# Mutating a nanobody against a Bacillales thioesterase family protein

Target, a thioesterase family protein from Bacillales (possibly a single domain): MPEVFATGYLVGLLEWACIQAINPHLDFPRELTLGTHINVSHEAATSPGLEVIVRVKLTKVDGRRLEFEVEANDGIEIISRGTHERFVVDAKRFSEKATSKVNG

Starting binder, a nanobody (VHH): EVQLVESGGGVVQPGGSLRLSCAASGSDFSLYSVAWYRQAPGKQRELVALILGKTRSYSADSVKGRFTISRVNAKDTVYLQMNSLRPEDTALYYCYMGRLDTYPGPKYWGQGTLVTVSS

Computed backbone of the complex, before any changes:
Amino acid sequence: MPEVFATGYLVGLLEWACIQAINPHLDFPRELTLGTHINVSHEAATSPGLEVIVRVKLTKVDGRRLEFEVEANDGIEIISRGTHERFVVDAKRFSEKATSKVNG
Amino acid sequence: EVQLVESGGGVVQPGGSLRLSCAASGSDFSLYSVAWYRQAPGKQRELVALILGKTRSYSADSVKGRFTISRVNAKDTVYLQMNSLRPEDTALYYCYMGRLDTYPGPKYWGQGTLVTVSS
């Protein structure tokens, strides 16, 4: 088997799907979201050329904090599920708390 | 002390409409995100609709196009306009507020108002 779909790329797709799901419901682009946590499995390998479909659902809000349930499918089986957390921020501010940012 | 009081629930036939209200007291309403959740018997509480400090709204897929959340900050009140009601919308509906400027921060729930959709 040649290449397989990398976990890092999967995480990016899940994050992107959450961003696209929420942006129409914000004062975008004045408001946008920063990822703050992701907890997902990568449960199966996916061959190159398969289309990965993601589904996301906003499940909780706590002030500006949003929690999503996420799932990915490669057309054959579920390959990922878990949760993703995003925080709504004002775009004018420089982001100090990006998803991956820990102590600068 | 912050209190949330819901009203406007009741019994309605399928296809009908209701408007829920949630009055907030004891805090500056504009400092909070506001939402409606619902809980049907034997089910987990689920998010129905949300406003994050602006008038633009989010509605869950199950109610998209039928329910609209709005807020009037001058009245410290959030509303849920529910149209084209279905029996599966039967639930206890809760108002929620969460502080926008801190995390973790104060969050508050109302006691709930019952909506029953039955013929």

Numbering is sequential along each chain and follows no antibody scheme. All structures were predicted, and the binding outcomes were computed from them rather than measured.

The site on the target comprised helix residue I22, the P24–D27 loop, E31, and strand residues around a turn at G63 and R64, including L58–D62, R65, L66, F87 and V88. The binder's CDR2 lay against the loop, its framework against L58, T59 and V61, and its CDR3 around the turn.

All mutations were in the binder. Each variant was built from and compared with the reference, the best design up to that point, initially the starting nanobody.

## 1. K54S, T55R and L100Y

Engineered into the reference, K54S and T55R in CDR2 and L100Y in CDR3 greatly tightened predicted binding.

Binder K54 had formed a salt bridge with target D27 but also lain near the like charge of R30; serine had neither interaction. T55 had made no persistent contact, whereas arginine stretched along target H25, L26 and D27 and paired with E31. Y100 kept leucine's packing and backbone hydrogen bond with target R64, and its hydroxyl added a hydrogen bond to E31. Reaching this acidic residue plausibly outweighed lost contacts, including those of binder S33 with target G63, although no mutation could be credited alone. This variant became the reference.

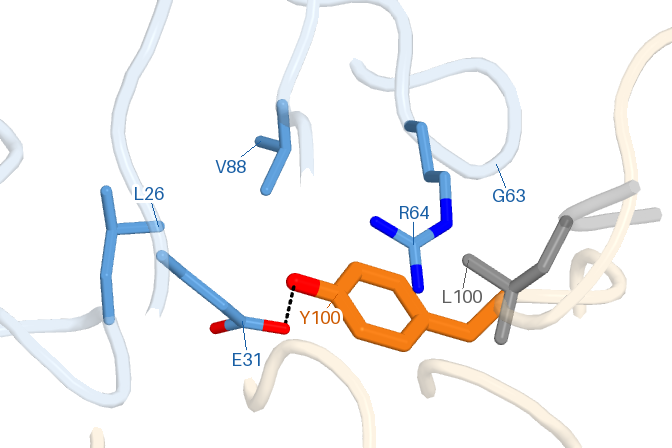
L100Y with target L26, E31, G63, R64 and V88; the old side chain is gray, the new one orange and the target's residues blue. The close-ups each come from a single predicted structure, whose polar contacts are dashed; some don't hold up in repeat predictions, and the text doesn't count them.

## 2. S33F, L52M and K107R

In predicted binding, the S33F, L52M and K107R variant was severely impaired.

It could not be placed reliably on the target. In the reference, S33 in CDR1 grazed target G63, L52 in CDR2 packed against L66, and K107 in CDR3 formed a salt bridge with D62. Arginine preserved the charge, so crowding by phenylalanine or a poor fit of methionine seemed likelier causes. The reference was kept.

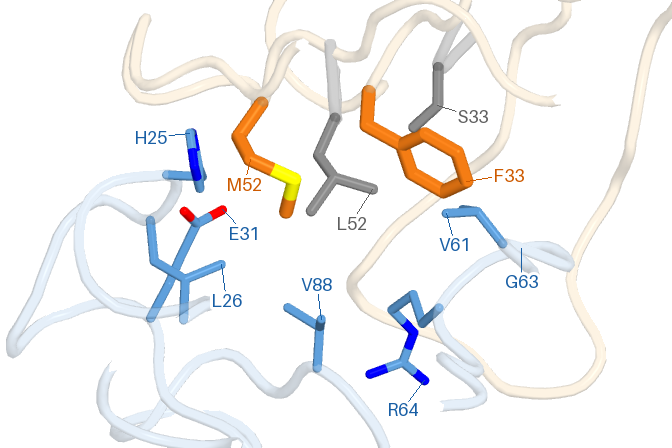
L52M and S33F with target H25, L26, E31, V61, G63, R64 and V88.

## 3. G98R and Y103N

With G98R and Y103N, both in CDR3, predicted affinity fell steeply.

No dependable complex emerged. Binder Y103 had rested against target D62, R65 and F87 and hydrogen-bonded to R65, a surface that asparagine was probably too small to cover. Arginine also added bulk and charge where glycine had just brushed target G63. Either change could have been responsible, and both were dropped.

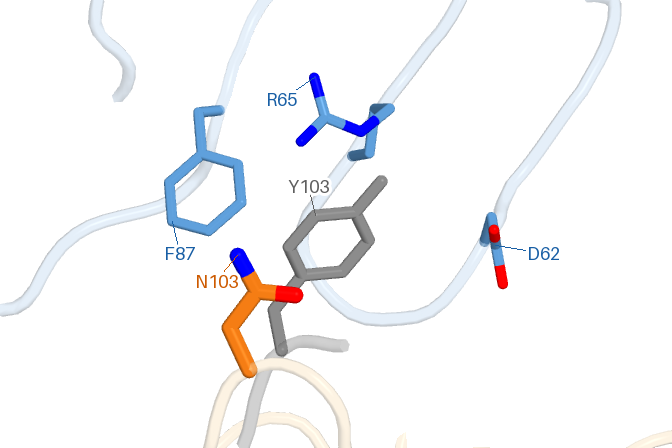
Y103N with target D62, R65 and F87.

## 4. L52I and R99P

Predicted binding with L52I and R99P worsened greatly.

The binder's position became uncertain. Isoleucine moved the side-chain branch closer to the backbone at a residue that had packed against target L66. R99 had only skimmed target G63, but proline restricts the backbone and might have reshaped CDR3. This variant could not separate the two effects and was discarded.

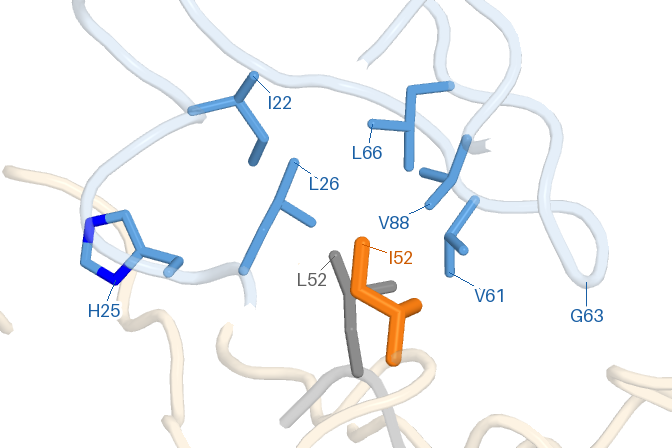
L52I with target I22, H25, L26, V61, G63, L66 and V88.

## 5. R56K and S57P

Owing to R56K and S57P in CDR2, the modelled interaction was reinforced.

The contacts offered little explanation. Lysine, like arginine, lay at the fringe of target P24 and H25, and proline retained serine's backbone hydrogen bond to H25. Binder R55 even moved near the like charge of target R64. Proline may have stiffened CDR2 in a suitable shape, but its effect was not isolated. Both mutations entered the reference.

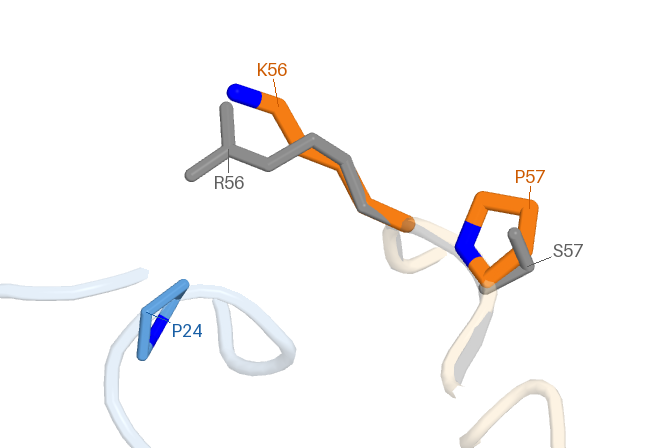
R56K and S57P with target P24.

## 6. T102L

T102L in CDR3 was predicted to do essentially nothing to binding.

Both threonine and leucine made only glancing contact with target G63. The added hydrophobic surface apparently found nothing to bury itself against, and T102 was retained.

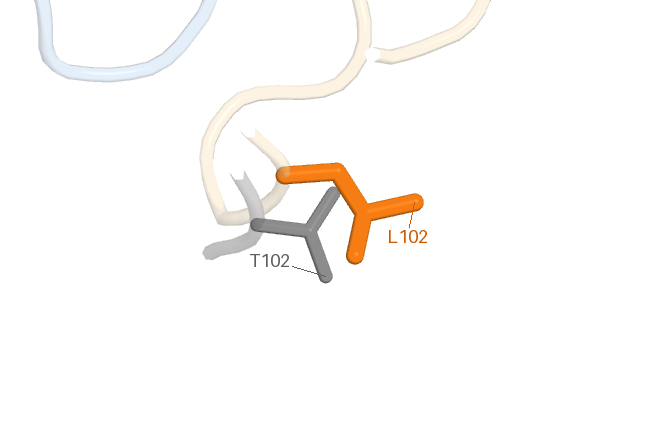
T102L, with no target residue close enough to be drawn.

## 7. R55Q, Y58F and Y100N

Introduced together, R55Q, Y58F and Y100N greatly loosened predicted binding.

No trustworthy bound arrangement was found. Glutamine removed the charge that had paired with target E31, while asparagine was probably too short to replace Y100's hydrogen bond to the same residue. Y58F kept the ring that had lain against target H25 and L58. Losing both links to E31 was a plausible cause, though unproven, and the reference stood.

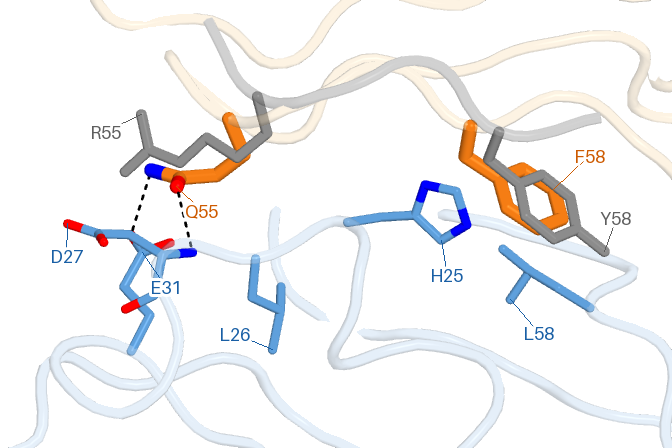
R55Q and Y58F with target H25, L26, D27, E31 and L58.

## 8. Y96F

The Y96F variant was impaired in its computed binding.

At the base of CDR3, binder Y96 had hydrogen-bonded to the backbone of target V61. Phenylalanine, which lacks only the hydroxyl, lost that bond and was left in marginal contact. A new backbone hydrogen bond from binder K56 to target H25 did not compensate. The comparison suggested that the target's strand needed a polar partner here, and Y96 stayed.

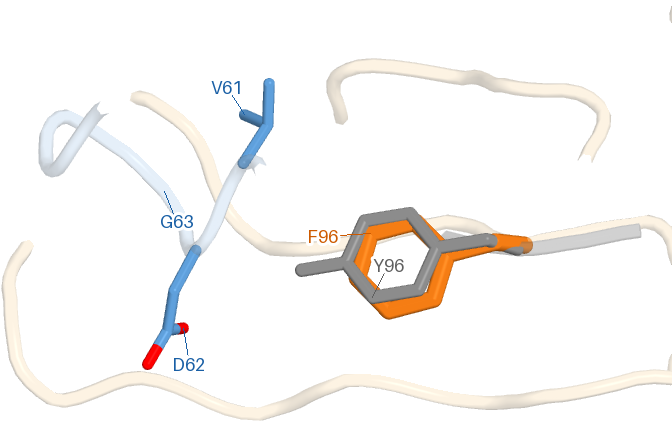
Y96F with target V61, D62 and G63.

## 9. G98N

With G98N in CDR3, the predicted affinity of the binder rose.

Glycine had made no lasting contact in the reference. Asparagine nestled against target D62 and hydrogen-bonded both to it and to the backbone of G63. A compact amide seemed well matched to the polar groups of this turn, and the gain came despite the loss of a salt bridge between binder E46 and target K57. This variant became the reference.

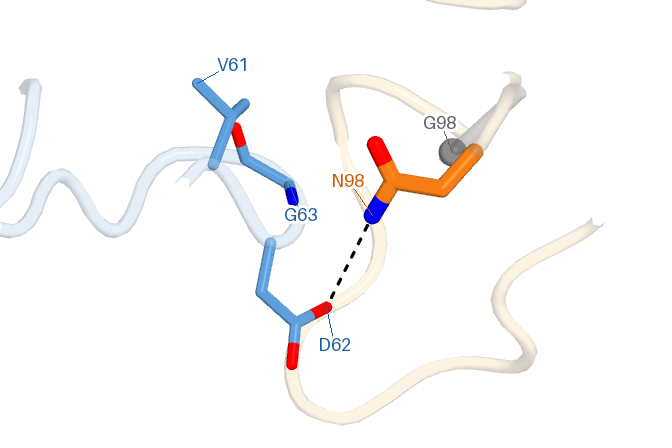
G98N with target V61, D62 and G63.

## 10. P57I, Y58D and R99H

Modelled binding with P57I, Y58D and R99H worsened sharply.

In CDR2, isoleucine lost proline's backbone hydrogen bond to target H25, and aspartate gave up tyrosine's packing against H25 and L58. Binder R55 also ceased to pack against H25. In CDR3, histidine remained as peripheral as arginine had been. The damage therefore probably arose around target H25, and the return of the salt bridge from binder E46 to target K57 did not offset it. None of the mutations was kept.

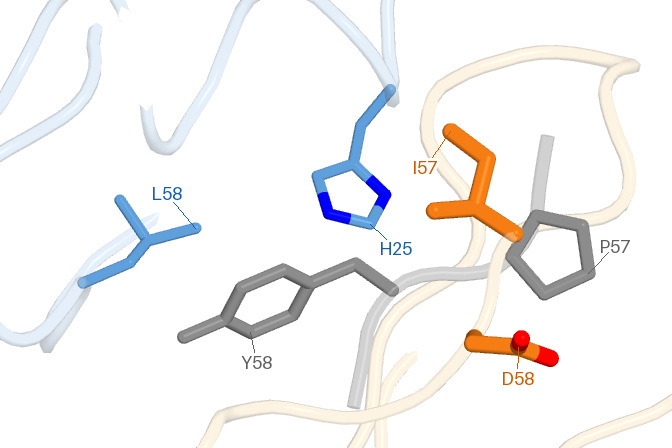
Y58D and P57I with target H25 and L58.

## 11. Y100I

Y100I severely undermined the predicted interaction.

This single change left the complex without a reliable pose. Tyrosine had hydrogen-bonded to target E31, packed against R64 and made a backbone-to-backbone hydrogen bond with it. Isoleucine could not supply the bond to E31, but neither could the starting leucine, which had still engaged R64. Its branch next to the backbone may therefore have disturbed CDR3 as well. Y100 was retained.

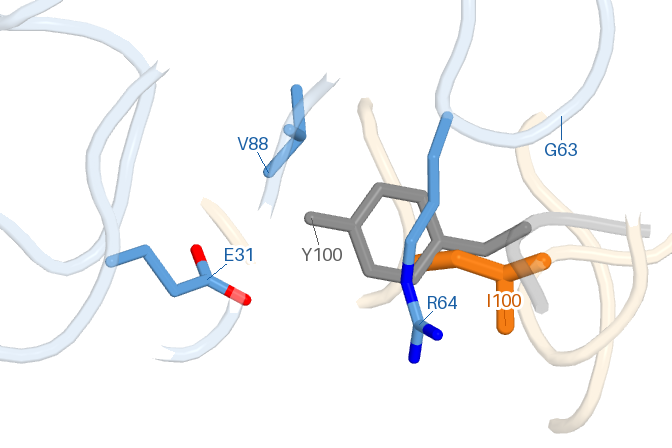
Y100I with target E31, G63, R64 and V88.

## 12. N98G, Y103L and G105R

N98G, Y103L and G105R, all in CDR3, were predicted to reduce binding greatly.

The variant could not be positioned with confidence. N98G removed the amide that bonded to target D62 and G63, Y103L removed the ring and hydroxyl engaging R65, and G105R put a large side chain at the edge of D62. Earlier references had formed complexes with G98, so that reversion was unlikely to be the whole explanation. The reference was unchanged.

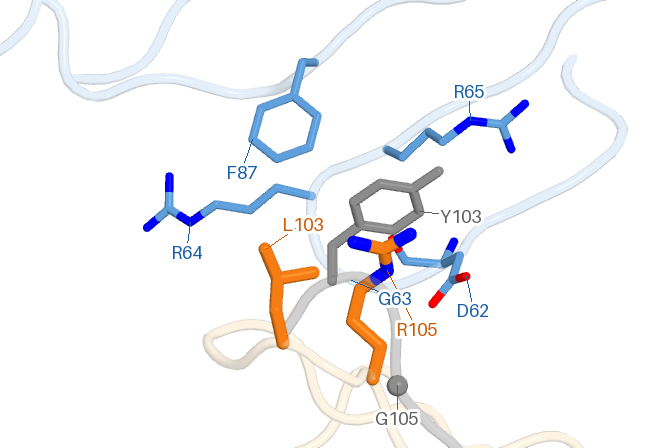
Y103L and G105R, laid onto the earlier design's pose, with target D62, G63, R64, R65 and F87.

## 13. L52I

Engineered into the reference alone, L52I greatly loosened predicted binding.

Leucine had packed against target L66, whereas isoleucine only brushed I22, H25, L26 and L66. CDR3 was affected too: binder N98 lost its hydrogen bond to target D62, and Y100 its backbone bond with R64. Because the two side chains are isomers, shape was the likely cause. This mutation might also have sufficed to explain variant 4. L52 stayed.

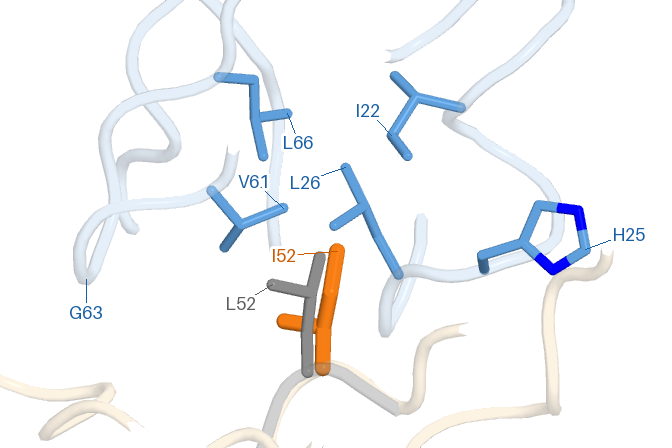
L52I with target I22, H25, L26, V61, G63 and L66.

## 14. R99I

In predicted binding, the R99I variant was essentially unchanged.

Exchanging a positive side chain for a hydrophobic one left the same slight contact with target G63. Although it lay between the well-engaged N98 and Y100 of CDR3, this side chain apparently contributed little. The mutation was not adopted.

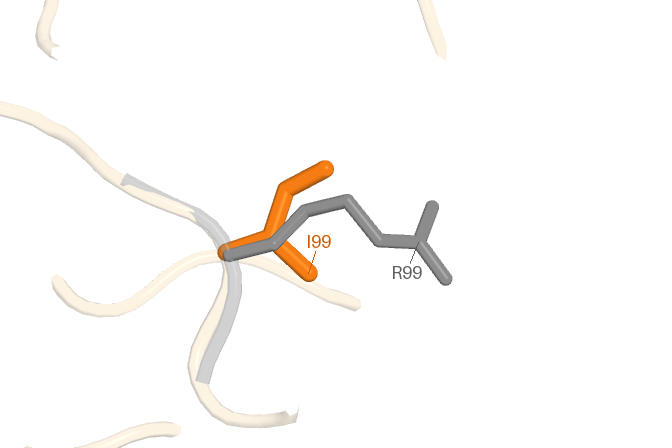
R99I, with no target residue near enough to be drawn.

## 15. S54K and R99I

With S54K and R99I, computed affinity stayed about where it was.

The restored lysine in CDR2, like serine, found no stable partner and did not recover its original salt bridge with target D27. I99 remained peripheral, while binder N98 traded its hydrogen bond to target D62 for one to the backbone of V61. As R99I alone had been neutral, position 54 also appeared tolerant in this background. The reference was kept.

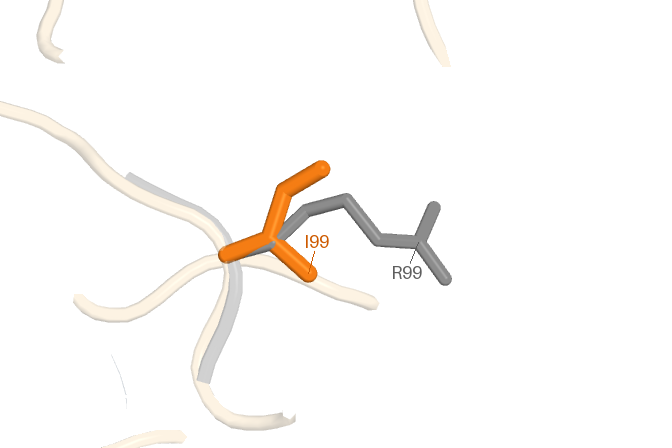
R99I, shown without target residues because none lay close enough.

## 16. Y100F and Y103V

Predicted binding with Y100F and Y103V in CDR3 worsened.

Phenylalanine lost the hydrogen bond to target E31 but preserved the packing and backbone bond with R64, and it also contacted V88. Valine lost tyrosine's contacts with target D62, R65 and F87. The complex persisted, unlike with Y100I, suggesting that a ring at 100 could maintain the pose without its hydroxyl. The cost could not be divided between the mutations, and both tyrosines were retained.

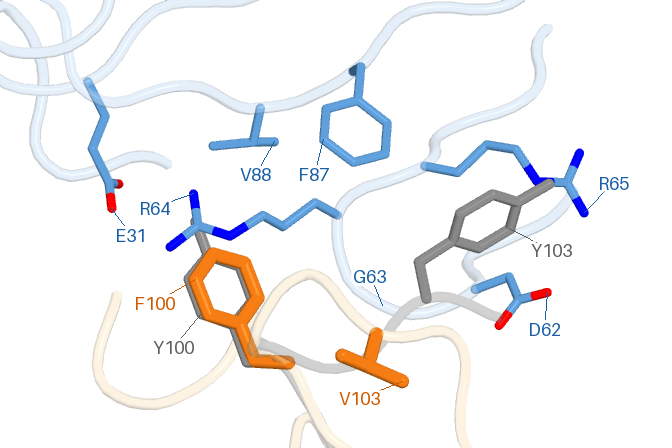
Y100F and Y103V with target E31, D62, G63, R64, R65, F87 and V88.

## 17. L52A

L52A in CDR2 drastically undermined the modelled interaction.

No credible complex was obtained. Alanine was presumably too short to reach target L66, leaving a gap in the hydrophobic packing. Together with L52I, this suggested that the position needed both the length and the shape of leucine, which was kept.

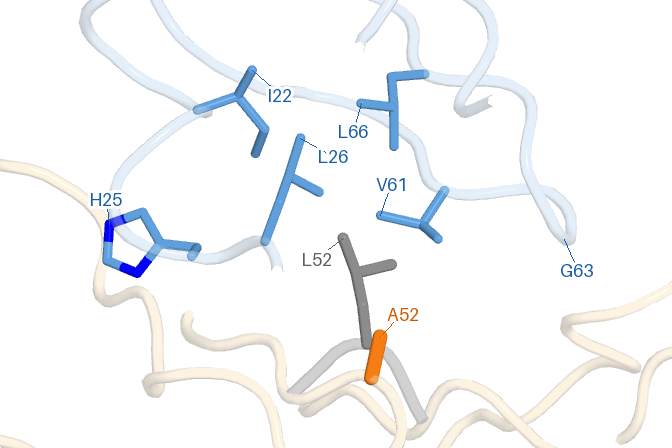
L52A with target I22, H25, L26, V61, G63 and L66.

## The resulting design

The best design overall was variant 9: EVQLVESGGGVVQPGGSLRLSCAASGSDFSLYSVAWYRQAPGKQRELVALILGSRKPYSADSVKGRFTISRVNAKDTVYLQMNSLRPEDTALYYCYMNRYDTYPGPKYWGQGTLVTVSS

It carried K54S, T55R, R56K, S57P, G98N and L100Y. Its interface was modelled with confidence, and its predicted binding was far better than that of the starting nanobody.

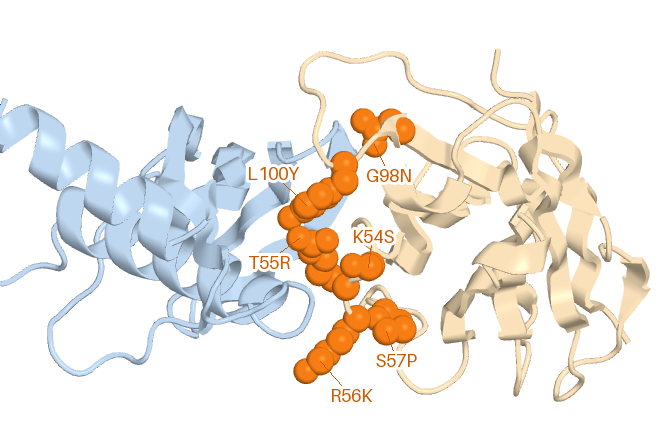
The whole final complex, with the target pale blue, the binder pale orange and the side chains that differ from the start as orange spheres.

## What the target wants from a binder

The predictions favored hydrophobic packing flanked by well-placed polar groups. Binder L52 against target L66 was especially sensitive to shape. Y58 covered target H25 and L58, while framework L47 and L50, which were never varied, covered target L58, T59 and V61.

Around the target's turn, the predictions favored a tyrosine hydroxyl at binder position 96 for the V61 backbone, a small amide at 98 for D62 and G63, and tyrosine at 100 to span E31 and R64. Binder D101, also unvaried, formed a salt bridge with target R64. Three further preferences rested only on combined mutations: arginine at 55 for target E31, proline at 57 beside H25, and tyrosine at 103 over D62, R65 and F87.

Binder positions 54, 99 and 102 tolerated the neutral exchanges described above. The predictions argued against isoleucine or alanine at 52, phenylalanine at 96 and isoleucine at 100 and, less directly, against replacing the rings at 58 and 103 with smaller side chains.